# A helical minibinder for an Amycolatopsis lamin tail-like protein

The target is a lamin tail-like protein from Amycolatopsis, possibly a single domain of the full protein.

Target sequence: MQAMNLLYSILVTCALAAPTGVGPGESPMKIDELLPGPAGFVVLHNTSADPIHLGGWSARACTGSGSTELAMLPAGSFVPGHGDYLIIAGGFAGTAEANLVVDSVAGNGLTLLDQSRQRVDSLGFAPHSPCRENREARLCDHLSLGRDARSTDTDDNLSDFTCQAPRPDITPTE

Starting binder, 79 residues: GKELKKEIKKLLKEYKELIEEFKNSPGLPKDILKKLRQAQYKIKKLLDKSDPEENSEEFDKFNELSQVYANIYSEKAKQ

The predicted pose of the binder on its target:
């Protein structure tokens, strides 16, 4: 008399999703322009042809030797291919439609993190900023920090960011 | 392509003319600033599609003009 007890072991093979983050300088999402302060803004630019979903991503403001959360990007956030995502502070004087509003673009730098909290891009603009890539960018009075027209990222903030006239009328959809 | 290069050159000329208008206007006139930012946006979008080697002259000219604009903006904003 054979009693066969078949135990179904369901091996849940977690298909390991490809890593959602890339190292700094390799991601298609860039911090493309930043004006610090309570009237400031951040432009995030998608350098690829494909839309990127930003839900659960976050931006952290660097402060001294650490960081604080500037923004958590809401579920459903995305940026079209070659498009922009605009974060503005409450005192922002421009007319651009913003995707997100914060109190202030605080701190001495900004780090963009994906859903897995991997560093996507980073910009520091003070000596010893924990957000800097290699050498810190240099702020100019009344001007924003911006990448060039091709959003070049060499992982050196001093080379990659120059002082530019602020772009408050950025249209995120076209 | 040759069509893209020609369009970028046309927009660069318009951008230069807007920078001169801005320079010659008092203060920080919002209507001119809006036109300048739209011109920058259009040129950047076309350069983003362009071959870096083919359009290096246009890229360099855009950077040069953008530096001129930034310098004028900074001088006006100090006042």
């Amino acid at each position: 008399m054979q009693a066969m007890n078949l135990l179904y072991s369901i091996l849940v093979t977690c298909a390991l999703a490809a890593p959602t983050g890339v190292g700094p300088g390799e991601s298609p999402m860039k911090i493309d322009e930043l004006l610090p302060g309570p009237a400031g803004f951040v432009v995030l630019h998608n350098t690829s042809a494909d839309p990127i979903h930003l839900g659960g991503w976050s931006a952290r403001a660097c402060t001294g030797s650490g960081s604080t959360e500037l923004a958590m990007l809401p579920a459903g956030s995305f940026v079209p291919g070659h498009g922009d995502y605009l974060i503005i502070a409450g005192g922002f004087a421009g007319t651009a439609e913003a995707n997100l509003v914060v109190d202030s673009v605080a701190g001495n730098g900004l780090t963009l993190l994906d859903q897995s909290r991997q560093r996507v891009d980073s910009l520091g603009f003070a000596p010893h900023s924990p957000c800097r890539e290699n050498r810190e960018a240099r702020l100019c009075d009344h001007l924003s920090l911006g990448r060039d027209a091709r959003s070049t990222d060499t992982d050196d903030n001093l080379s990659d960011f120059t002082c530019q006239a602020p772009r408050p009328d950025i249209t995120p959809t076209e | 392509g040759k069509e893209l290069k020609k369009e970028i050159k046309k927009l660069l000329k318009e951008y230069k003319e807007l920078i001169e208008e801005f320079k010659n206007s008092p203060g920080l006139p919002k209507d001119i600033l809006k036109k300048l930012r739209q011109a920058q946006y259009k040129i950047k979008k076309l350069l983003d599609k362009s071959d870096p080697e083919e359009n290096s002259e246009e890229f360099d000219k855009f950077n040069e003009l953008s530096q001129v604009y930034a310098n004028i903006y900074s001088e006006k904003a100090k006042q």

The site consists mainly of target loop residues D141–L143, D148–R150 and A165–T171, together with strand residues including D32, H45, H82–D84 and T162–Q164. The binder faces it with helices 2 and 3. All structures and outcomes here are computed, and none has been checked by experiment. Each trial makes one replacement in the template, the best design so far, and is compared with it.

## Helix 3 at target Q164, helix 2 at target R150

Trial 1 is A70→L, and the predicted interaction with the target suffers badly. In the template, this helix 3 alanine rests against target L143 and Q164. With leucine, the binder finds no reliable placement. Leucine could in principle suit a hydrophobic neighbor like target L143, so the likely problem is a lack of room.

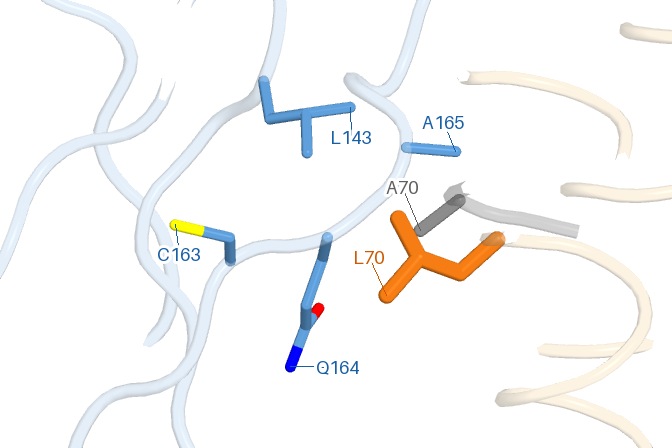
A70→L near target L143, C163, Q164 and A165, with the old side chain in gray, the new one in orange and target residues in blue. In every panel, a dashed line is a polar contact in that particular model; only those that persist from model to model count as bonds in the text.

In trial 2, the A70→E variant is predicted to bind far more weakly than the template. The methyl group beside target L143 and Q164 gives way to a longer, charged side chain, and the modelled complex again becomes uncertain. Both the added bulk and the cost of burying a carboxylate could contribute.

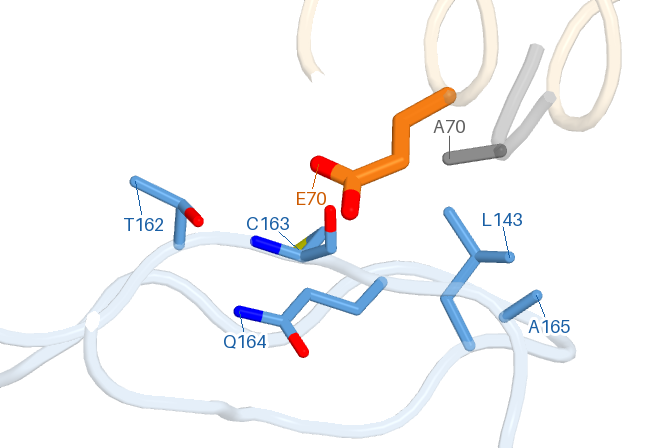
A70→E near target L143 and T162–A165.

Predicted affinity after L47→Q, trial 3, is reduced. L47, on helix 2, lies against target A149 and makes a backbone hydrogen bond with target R150. Glutamine still touches A149, also leans on R150 and hydrogen-bonds to its backbone. These contacts do not explain the decline, though a polar amide may be a poorer partner for the target's alanine.

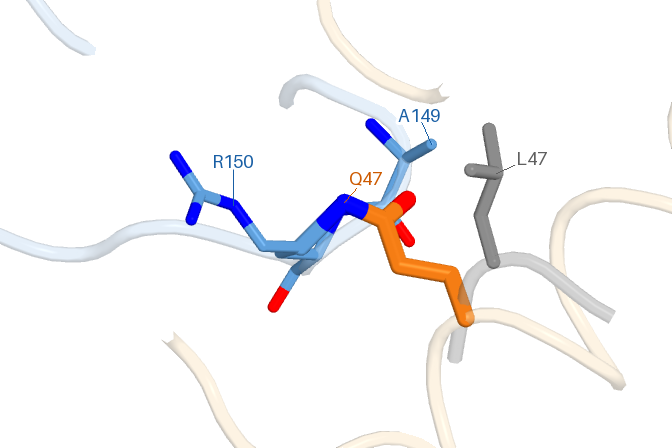
L47→Q beside target A149 and R150.

With A70→Q in trial 4, the computed interaction suffers severely. Where alanine fits against target L143 and Q164, glutamine leaves the binder without a dependable position. Hydrophobic, charged and neutral polar side chains all give this result, which points to size as the shared cause.

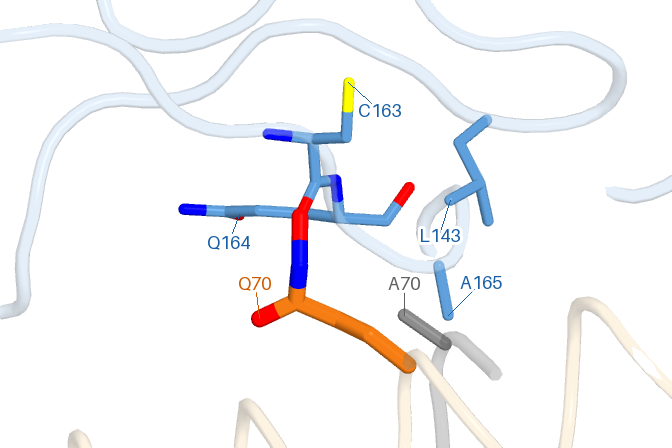
A70→Q near target L143, C163, Q164 and A165.

## Helix 3 along target H142, L143 and A165

The K78→P variant of trial 5 has a weaker predicted hold on the target than the template. K78, at the end of helix 3, only grazes target H142, while the proline variant makes a backbone hydrogen bond with it. Elsewhere, binder R37 loses its salt bridge to target D169, and binder A70 loses contact with target L143. Proline may distort the end of the helix and shift the binder.

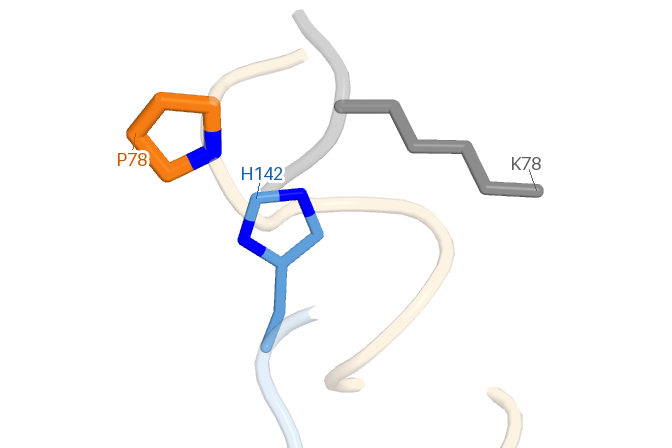
K78→P beside target H142.

In trial 6, Y69→I sharply reduces predicted affinity. The tyrosine lies against target A165, which isoleucine hardly reaches. Binder R37 picks up contact with A165 but loses target D169, salt bridge included. Binder K44 moves away from the like-charged target R167, evidently without making up the loss. A short, branched side chain seems unable to replace the reach and broad face of the ring.

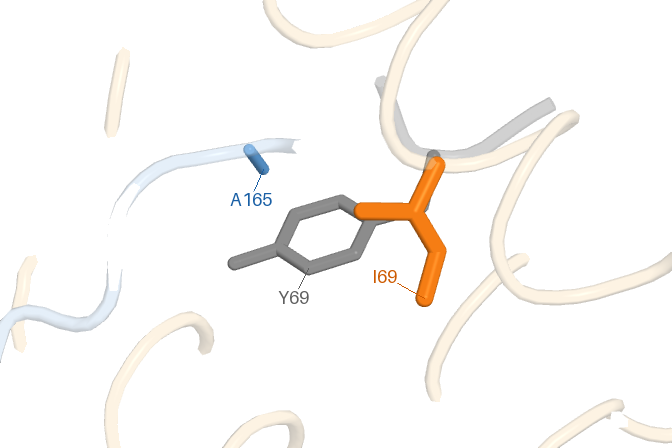
Y69→I beside target A165.

Trial 7 is S74→Y, and the modelled interaction benefits. Serine touches only target L143, whereas tyrosine covers both H142 and L143. The ring probably gains by burying more of this target loop, even though binder A70 no longer contacts L143. This variant becomes the template.

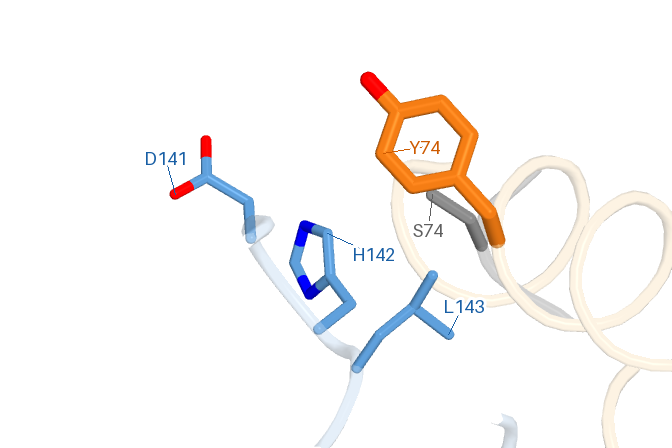
S74→Y beside target D141, H142 and L143.

## Helix 2 and the interface face of helix 3

In trial 8, the A39→K variant is expected to bind about as strongly as the template. Neither residue at this helix 2 position makes lasting contact with the target, so the added charge apparently has no partner there. The template keeps A39.

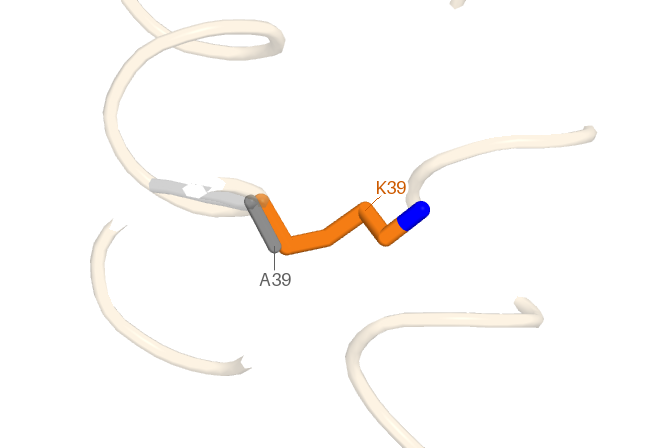
A39→K, with no target residue near enough to draw.

Predicted affinity falls after A70→G in trial 9. Alanine in the current template rests on target Q164, while glycine merely brushes target L143 and A165. Removing the methyl group gives up that contact and may also loosen the helix. The penalty is milder than with the larger residues, consistent with a tight space that alanine fills well. A70 stays.

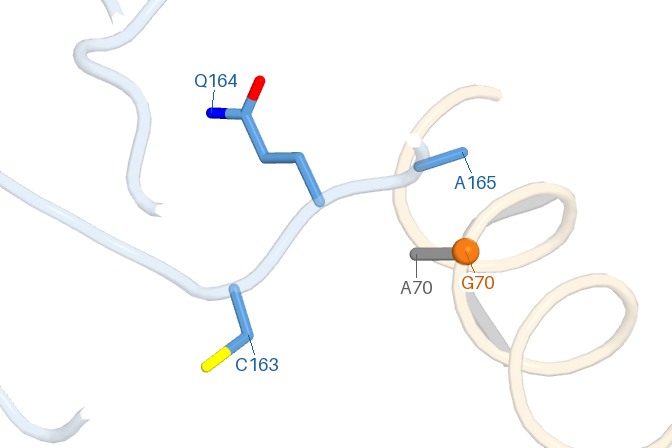
A70→G near target C163, Q164 and A165.

Trial 10 is Q40→N, and the predicted interaction with the target improves. On helix 2, Q40 makes only glancing contact with target R167, but asparagine settles against it. The amide is retained on a side chain one methylene shorter, which suggests a better fit beside the arginine. N40 joins Y74 in the template.

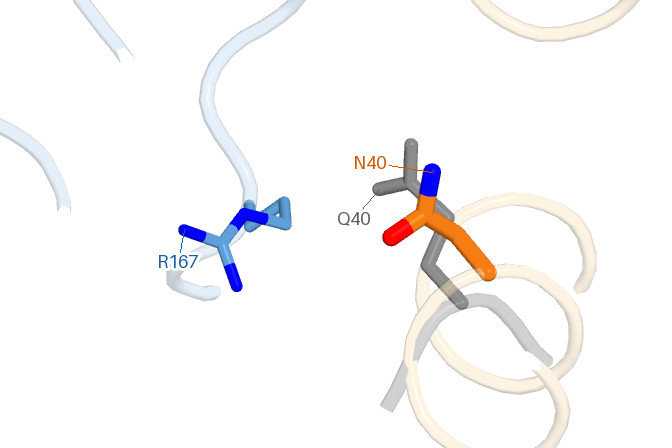
Q40→N beside target R167.

The L33→Q variant of trial 11 roughly matches the template in predicted binding strength. Neither side chain at this helix 2 position holds a steady target contact, yet the interface rearranges. Binder S56 and D60 gain a backbone hydrogen bond and a salt bridge, respectively, with target R150, and binder N63 hydrogen-bonds to the backbone of target A149. Binder K44 and L47 lose contact with A149, and K44 no longer rests against target R167. These shifts may offset one another, and L33 is retained.

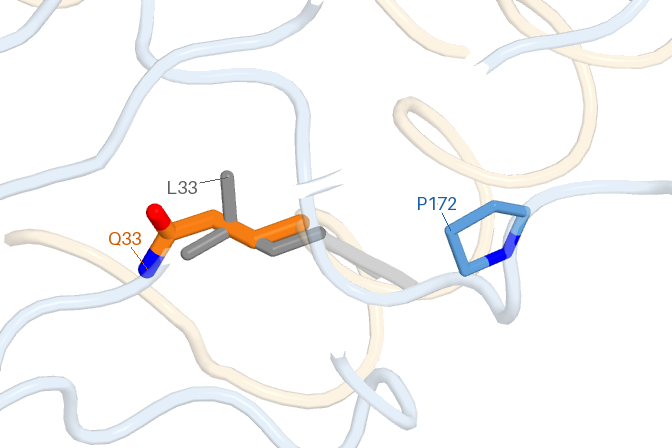
L33→Q, with target P172 nearby.

## The binder's C-terminus and the two interface helices

Computed affinity after Q79→L, trial 12, is essentially unchanged. The binder's terminal residue has no persistent target contact as glutamine or leucine, so the hydrophobic side chain appears to have nothing to cover. Hydrogen bonds from binder L47 and S50 to target R150 disappear without evident cost. The replacement is not carried forward.

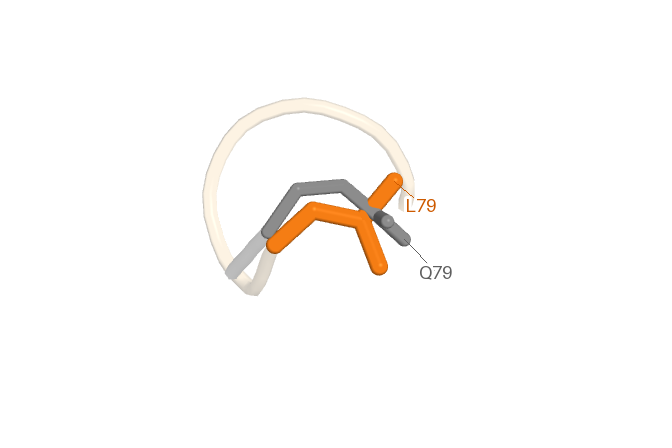
Q79→L, with no target residue close enough to show.

With Y74→F in trial 13, the predicted interaction is about the same. In this template the tyrosine spans target D141, H142 and L143, and phenylalanine does likewise. The ring therefore seems to matter more than the hydroxyl. Elsewhere, the D60 salt bridge and N63 hydrogen bond of trial 11 reappear, while binder K44 and L47 leave target A149 and L47 loses its hydrogen bond with target R150. The template keeps tyrosine.

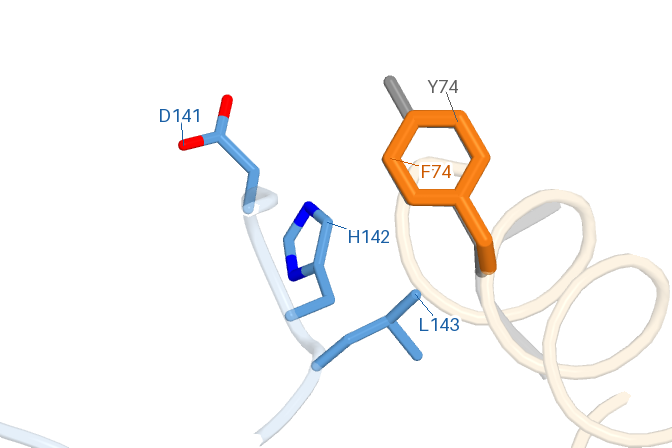
Y74→F beside target D141, H142 and L143.

In trial 14, the K35→Q variant is modelled as binding about as well as the template. This helix 2 position has no consistent target contact before or after, which probably explains why removing its charge makes little difference. K35 remains.

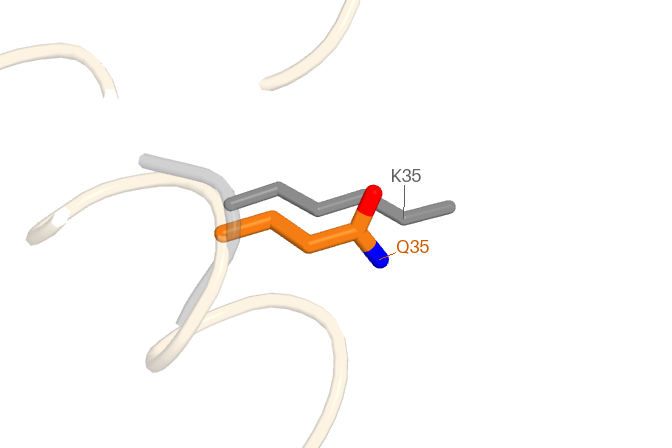
K35→Q, with no target residue within drawing range.

## The middle of helix 3

Trial 15 repeats A70→L on the template carrying N40 and Y74, and predicted affinity drops steeply. Alanine's contact with target Q164 again gives way to a complex that cannot be modelled reliably. The improvements elsewhere apparently create no extra room here, so alanine stays.

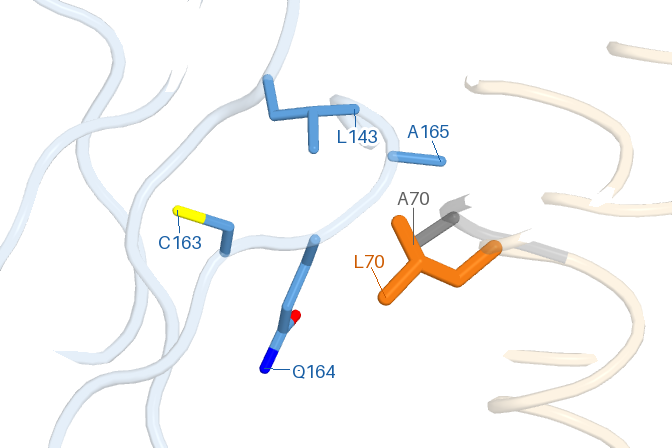
A70→L near target L143, C163, Q164 and A165.

Trial 16 is N63→D, and the predicted interaction benefits. N63 only skims target D148 and A149. Aspartate sits against D148 and hydrogen-bonds to the backbone of A149, despite bringing two negative charges close together. Binder D60 gains a salt bridge with target R150, and binder Q67 hydrogen-bonds to target T162 and the backbone of C163. Binder K44 and L47 lose contact with target A149, and L47 loses its hydrogen bond with R150.

A carboxylate is a strong acceptor for a backbone NH, and the nearby target R150 may temper the repulsion. However, much of this rearrangement also occurs in trials 11 and 13 without benefit. The closer fit of D63 and the new Q67 bonds are thus plausible sources of the gain, though their shares cannot be separated. D63 is carried forward.

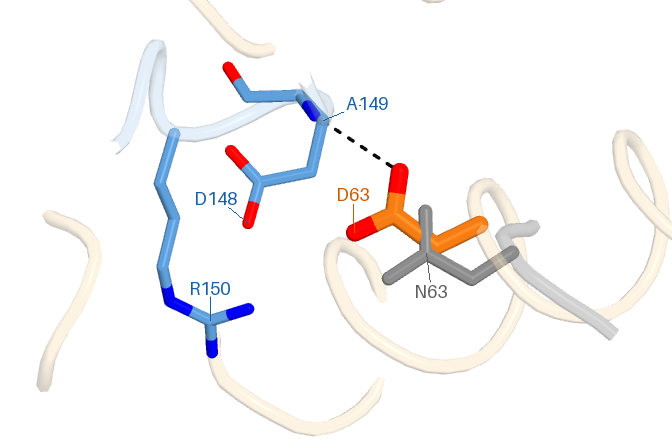
N63→D beside target D148, A149 and R150.

## The assembled complex

The best design overall carries Q40→N/N63→D/S74→Y. It is predicted to bind far better than the starting design, and its interface is modelled with confidence.

Final sequence: GKELKKEIKKLLKEYKELIEEFKNSPGLPKDILKKLRQANYKIKKLLDKSDPEENSEEFDKFDELSQVYANIYYEKAKQ

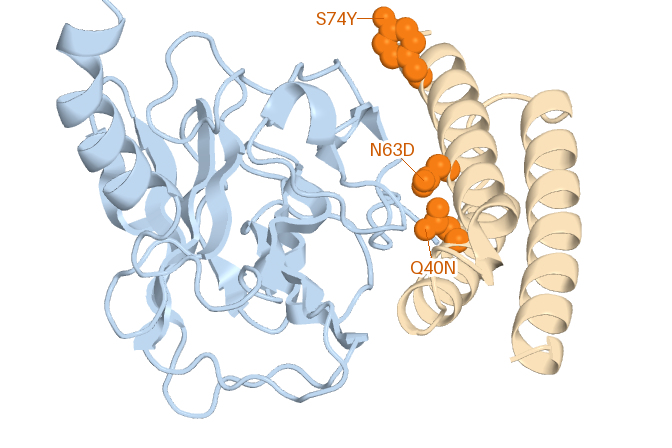
The whole final complex, with the target in pale blue, the binder in pale orange and side chains that differ from the start as orange spheres.

## What this target wants

The predictions favor a helix 3 with a small residue set among aromatic ones. Binder position 70 needs alanine against target Q164: leucine, glutamate and glutamine are heavily penalized, and glycine less so. Position 69 favors tyrosine over isoleucine at target A165. Position 74 favors a ring, tyrosine or phenylalanine, over target D141–L143. Binder Y73 on target L143, A165 and P166, and binder F59 and F62 on target A149, add to this surface, although they are not varied here.

Among the polar contacts, the models prefer short side chains at two binder positions: asparagine at 40 against target R167, and aspartate at 63 by the backbone of target A149. Untested supporting contacts include salt bridges from binder R37, K44, K45 and D60 to target D169, D32, D84 and R150, respectively. Binder D48 hydrogen-bonds to target H45 and H82, and binder Q67 to target T162 and C163.

The predictions also argue against proline at binder position 78 and glutamine in place of L47. The replacements tried at binder positions 33, 35, 39 and 79, which lack steady target contact, offer no expected gain.